# Fitting a nanobody to the helical face of an HPt domain

A helical surface that mixes greasy side chains, exposed backbone and charged groups poses an awkward problem: a binder must cover the nonpolar parts without stranding the polar ones away from water. The site on this target, an HPt domain-containing protein from Planctomycetaceae, was such a surface. All structures and changes in binding described here were computed, and none was measured.

Target sequence: MISTQNLEPVRSEYADDEDFAELLEMFAEEIPDRRQRLEAAFADQNIEEVKTLAHQLKGAGGGYGYPDLTVVAARLESACKELDSAAMQTHYEALHAYLARITH

Starting nanobody: QVQLVESGGGLVQAGGSLRLSCAASGSDGSNHQMGWYRQAPGKQRELVATINPYGFQIYADSVKGRFTISRDNAKNTVYLQMNSLKPEDTAVYYCRHHDGGTKRRPTYWGQGTQVTVSS

Numbering runs sequentially along each chain, with no antibody scheme. Every mutation was in the binder, and each candidate was made from the best design so far.

## The CDR2 tip and CDR3

The first candidate combined Y54->D with F56->G and was predicted to bind far worse than the start. In CDR2, Y54 had rested on the target's H55 and G59, and F56 on its F27, R34, Q56 and A60. Without the two rings, the binder could not be placed reliably. Lost packing was a likely cause, though the blame could not be divided.

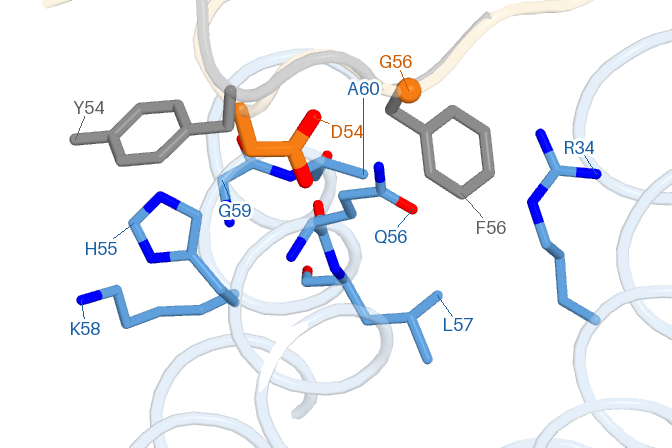
F56->G and Y54->D laid onto the earlier pose near target R34, H55, Q56 and A60, with old side chains gray, new ones orange and target residues blue. The close-ups each come from a single predicted structure, whose polar contacts are dashed; the discussion ignores those that don't recur across predictions.

Pairing G55->R with G100->R scored about level with the start. Position 55 only grazed target Q56 either way. In CDR3, R100 turned a glancing contact with target Y14 into packing and a hydrogen bond, while binder R96 gained a salt bridge to target D19. The added contacts brought no net gain, and neither mutation was kept.

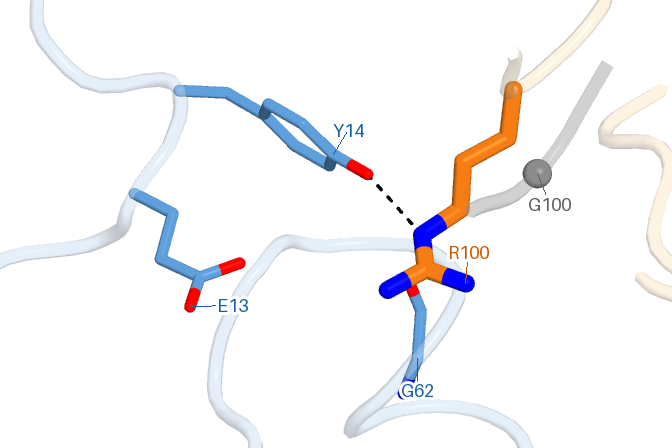
G100->R beside target E13, Y14 and G62.

With Y54->R and G101->W, the nanobody underperformed the start in silico by a wide margin. Y54 had covered target H55 and G59, and G101 had made a backbone hydrogen bond to target Y14. Either bulky replacement may have been hard to accommodate, but no dependable pose emerged to show which.

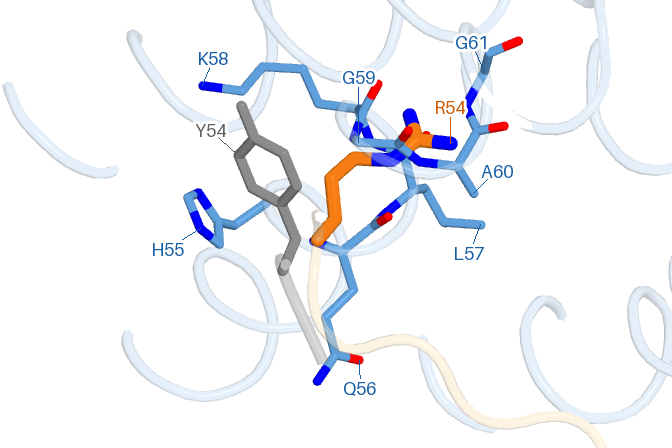
Y54->R laid onto the earlier pose, alongside target H55 through G61.

T102->I left predicted binding about unchanged. The CDR3 threonine had no persistent partner, and isoleucine merely brushed target Y14, probably burying too little surface to matter. T102 stayed.

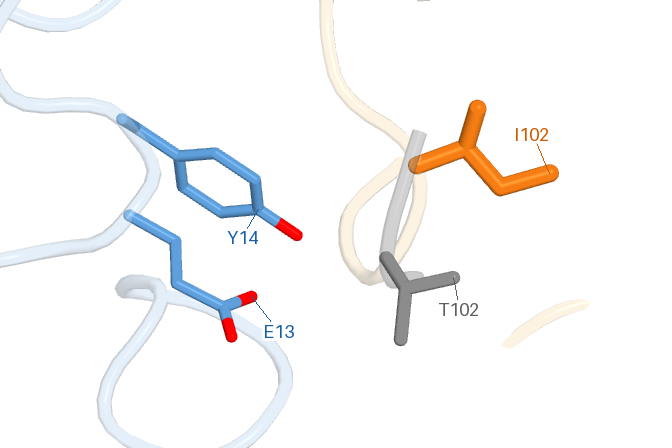
T102->I near target E13 and Y14.

Further along CDR3, R104->G scored much like the start and was not retained. Neither residue held a stable contact with the target, which suggested that this positive charge contributed little.

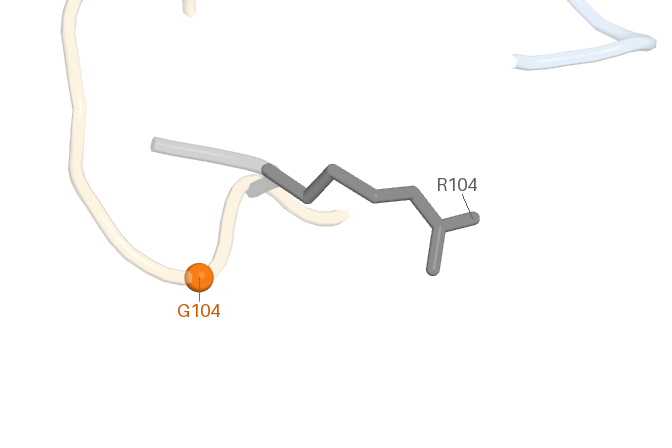
R104->G, with the old binder laid onto the new pose and no target residue near enough to draw.

## Along CDR2 and the CDR3 flank

Q57->A made no real difference in silico. The hydrogen bond from this CDR2 position to target R34 came from the backbone, so alanine preserved it. The glutamine side chain looked dispensable, though it remained in the design.

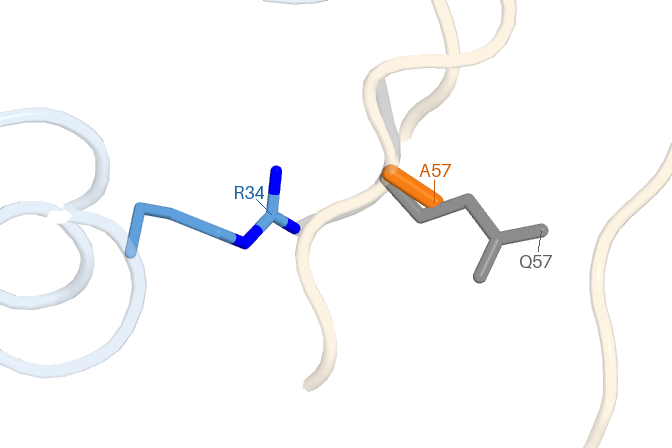
Q57->A next to target R34.

Next door, I58->F was predicted to bind worse than the start. Isoleucine had nestled against the target's M26, F27 and Y64, whereas the phenylalanine variant had no trustworthy pose. Both residues are hydrophobic, so shape was the likelier issue: a long, flat ring may not fit where a compact branched chain did.

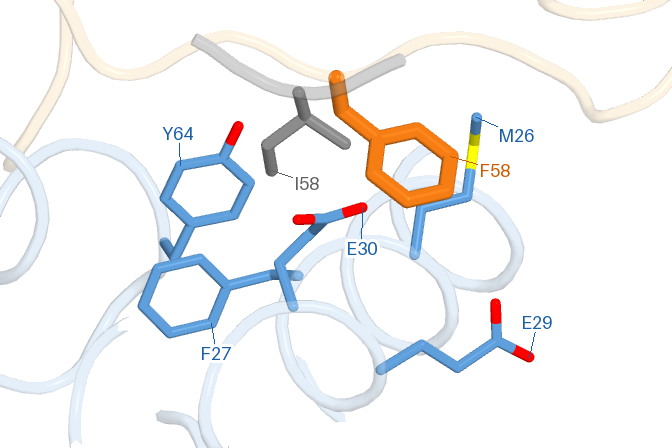
I58->F among target M26, F27, E30 and Y64.

Combining Q57->A and R104->G gave a candidate on a par with the start. A57 kept the backbone bond to target R34, and G104 came only faintly into contact with target D17. Two individually neutral mutations stayed neutral together.

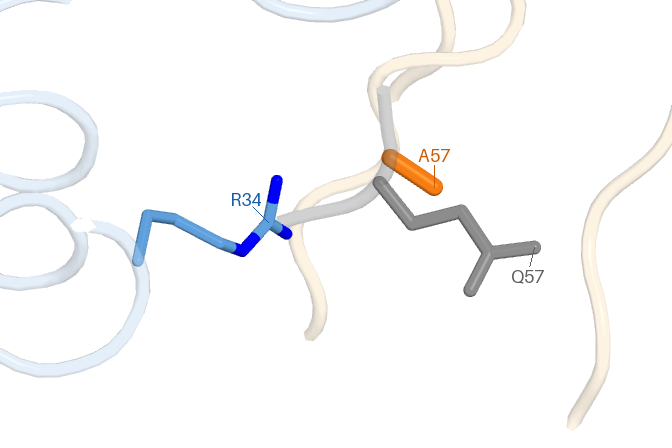
Q57->A in the paired candidate, with target R34.

The candidate carrying Y54->E and F56->A scored far below the start. It gave up the ring lying on target H55 and G59 and the one reaching F27, R34, Q56 and A60, and its placement became uncertain. Both candidates that truncated F56 had now fared badly, but both had also changed position 54. The start remained the best design so far.

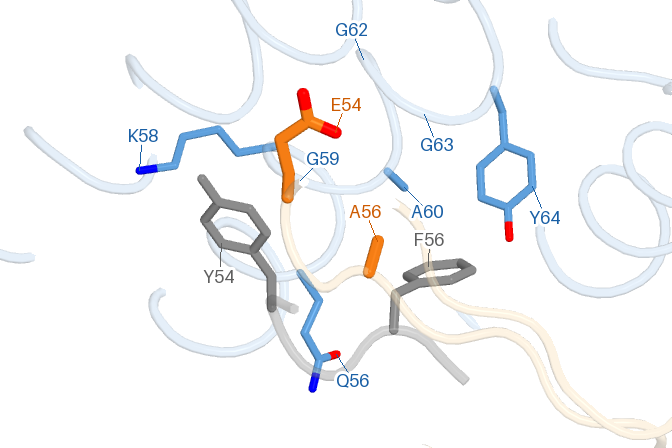
F56->A and Y54->E near target Q56, K58, G59, A60 and Y64.

R104->N neither outperformed nor underperformed the start in silico. Like arginine, asparagine found no lasting partner on the target, again placing this position outside the working interface.

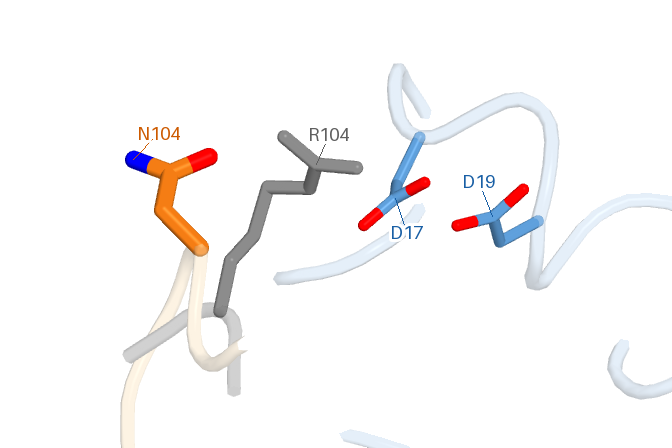
R104->N with target D17 and D19.

## Around the target's Y64 and L23

N52->T scored above the start and became the best design so far. In CDR2, asparagine had lightly touched target G59 and A60, and threonine just as lightly touched A60 and Y64. Those contacts did not explain the gain. A smaller, less polar side chain may simply have suited this nonpolar neighbourhood.

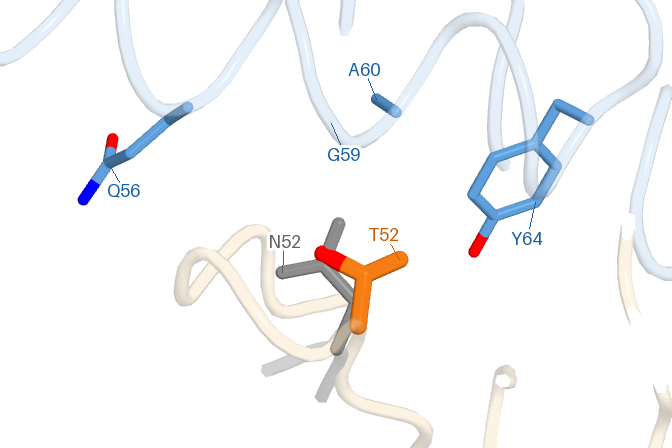
N52->T beside target Q56, G59, A60 and Y64.

On that background, Q33->L with Y54->E was predicted to bind better, and both were carried forward. In the T52 design, Q33 of CDR1 had leaned on target Y64 and hydrogen-bonded to the backbone of G63. Leucine traded that bond for packing against target L23, G63 and Y64, plausibly a good exchange on a greasy surface.

E54 kept the tyrosine's contacts with target H55 and G59 but not the one with K58, so a salt bridge to that lysine could not be invoked. Binder T52 also settled onto target G59. Neither mutation could be credited alone, but the tolerance of E54 here pointed to F56->A as the likelier culprit in their earlier pairing.

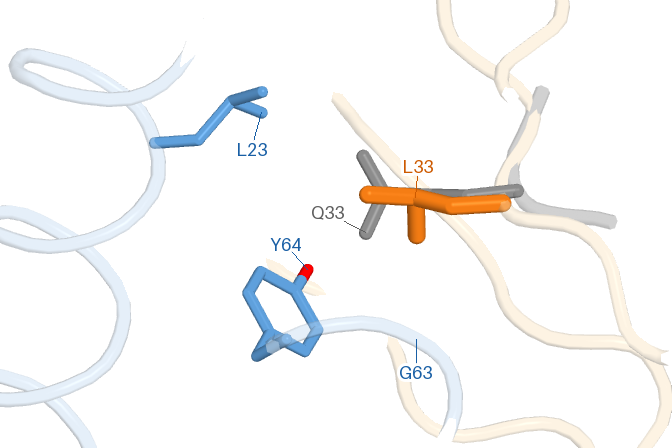
Q33->L against target L23, G63 and Y64.

H98->F outperformed that design in silico and was adopted. Both rings lay against the target's F20 and L23, and binder F56 gained packing with target Y64. Phenylalanine may have matched these nonpolar partners better than the polar imidazole did, or the benefit may have come from the adjustment around F56.

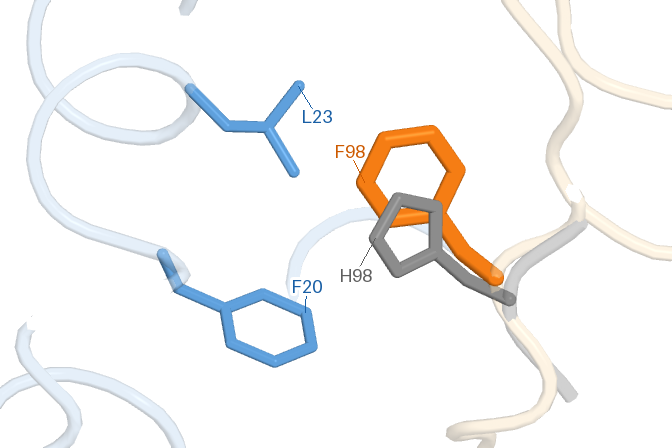
H98->F beside target F20 and L23.

## The Y14 loop, F20 and H55 of the target

G100->S scored about the same as the best design so far, which now carried F98. In that design, G100 made a backbone hydrogen bond to target Y14. Serine replaced it with fleeting contacts to target Y14, G62 and G63, at no evident cost. Glycine was retained.

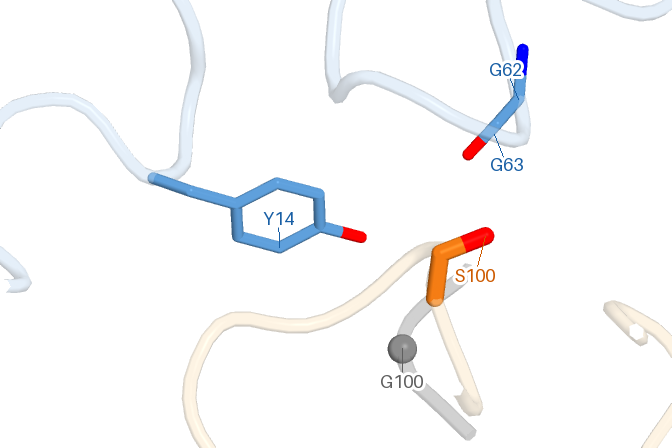
G100->S near target Y14, G62 and G63.

Predicted binding also held steady with G100->Q and R104->G. Glutamine lost the same backbone bond and only skimmed target Y14, while position 104 remained unengaged. The bond from position 100 again seemed expendable, and neither mutation was taken up.

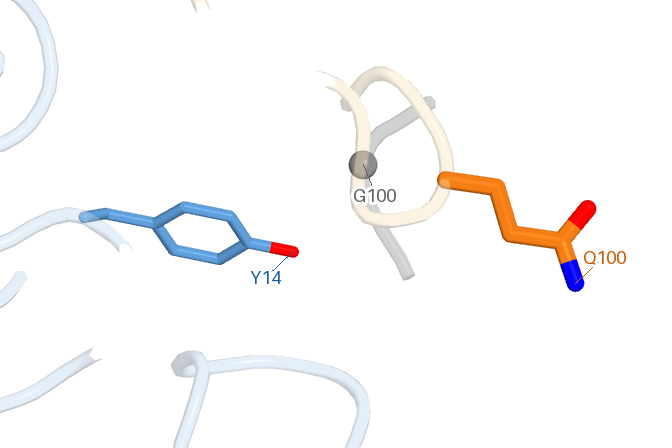
G100->Q next to target Y14.

The reversion E54->Y, together with F98->M, scored below the best design so far. Tyrosine regained target K58 alongside H55 and G59, and methionine still met target F20 and L23. Elsewhere, binder R105 gained a hydrogen bond to the backbone of target G63, but binder L33 lost its packing there, and framework L47 lost both its packing and its backbone bond with target E22. A shift in how the nanobody sat may have been responsible, though neither mutation was isolated.

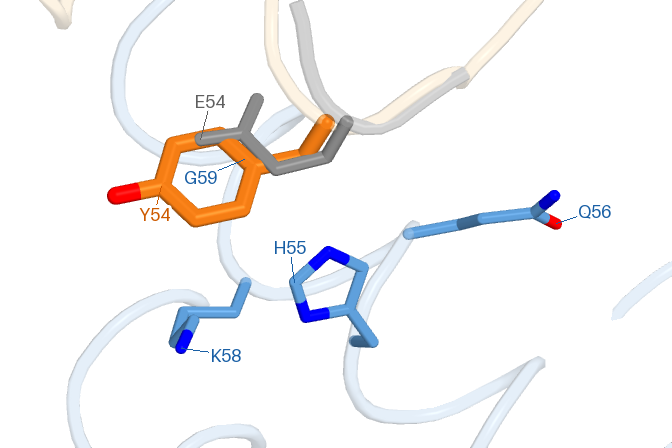
E54->Y with target H55, Q56, K58 and G59.

F98->N was predicted to bind about as well as the best design so far, and F98 stayed. Asparagine kept target F20 but let go of L23. Binder R96 exchanged its salt bridge to target D19 for a bond to that residue's backbone and moved against L23, while binder T50 lost target L23 and binder F56 lost target Y64. R96 may have compensated, but the result cautioned against attributing the earlier H98->F gain simply to hydrophobicity or to the extra F56 contact.

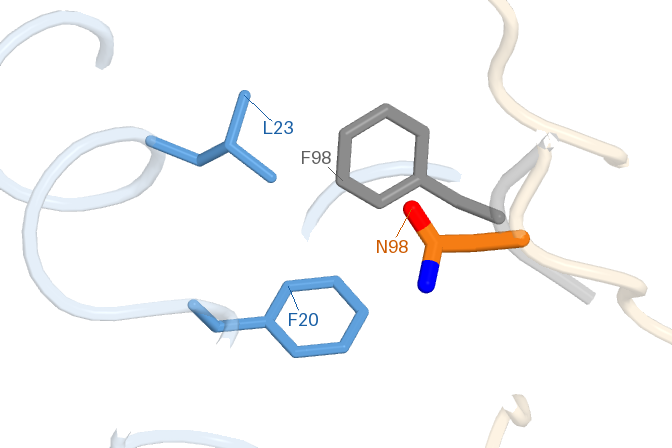
F98->N beside target F20 and L23.

## The whole interface

The overall best design carried Q33->L, N52->T, Y54->E and H98->F. It was predicted to bind far better than the start, with a confidently modelled interface.

Final sequence: QVQLVESGGGLVQAGGSLRLSCAASGSDGSNHLMGWYRQAPGKQRELVATITPEGFQIYADSVKGRFTISRDNAKNTVYLQMNSLKPEDTAVYYCRHFDGGTKRRPTYWGQGTQVTVSS

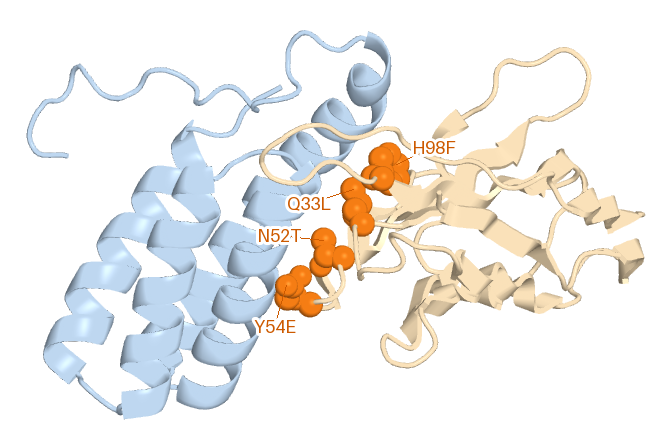
The final complex, with the target pale blue, the binder pale orange and side chains that differ from the start as orange spheres.

The predictions favored a nonpolar centre over the target's L23, M26, F27 and Y64. On the binder, that meant an aromatic F56, a branched aliphatic I58 and leucine at 33, although L33 was tested only alongside E54. Threonine was preferred to asparagine at 52. At 98, facing target F20, phenylalanine scored above histidine, yet asparagine did about as well, so a ring was not required.

Around that centre, the modelled interface used salt bridges from binder K64 and R96 to target E30 and D19, and backbone bonds from binder Q57 and G101 to target R34 and Y14. Framework L47 and T50 added packing and hydrogen bonds, though neither was mutated.

The predictions argued against phenylalanine at 58, against shrinking 54 and 56 together, and against the pairs R54 with W101 and Y54 with M98. They gave little reason to keep varying binder positions 55, 57, 100, 102 or 104, where even new contacts left predicted binding about the same.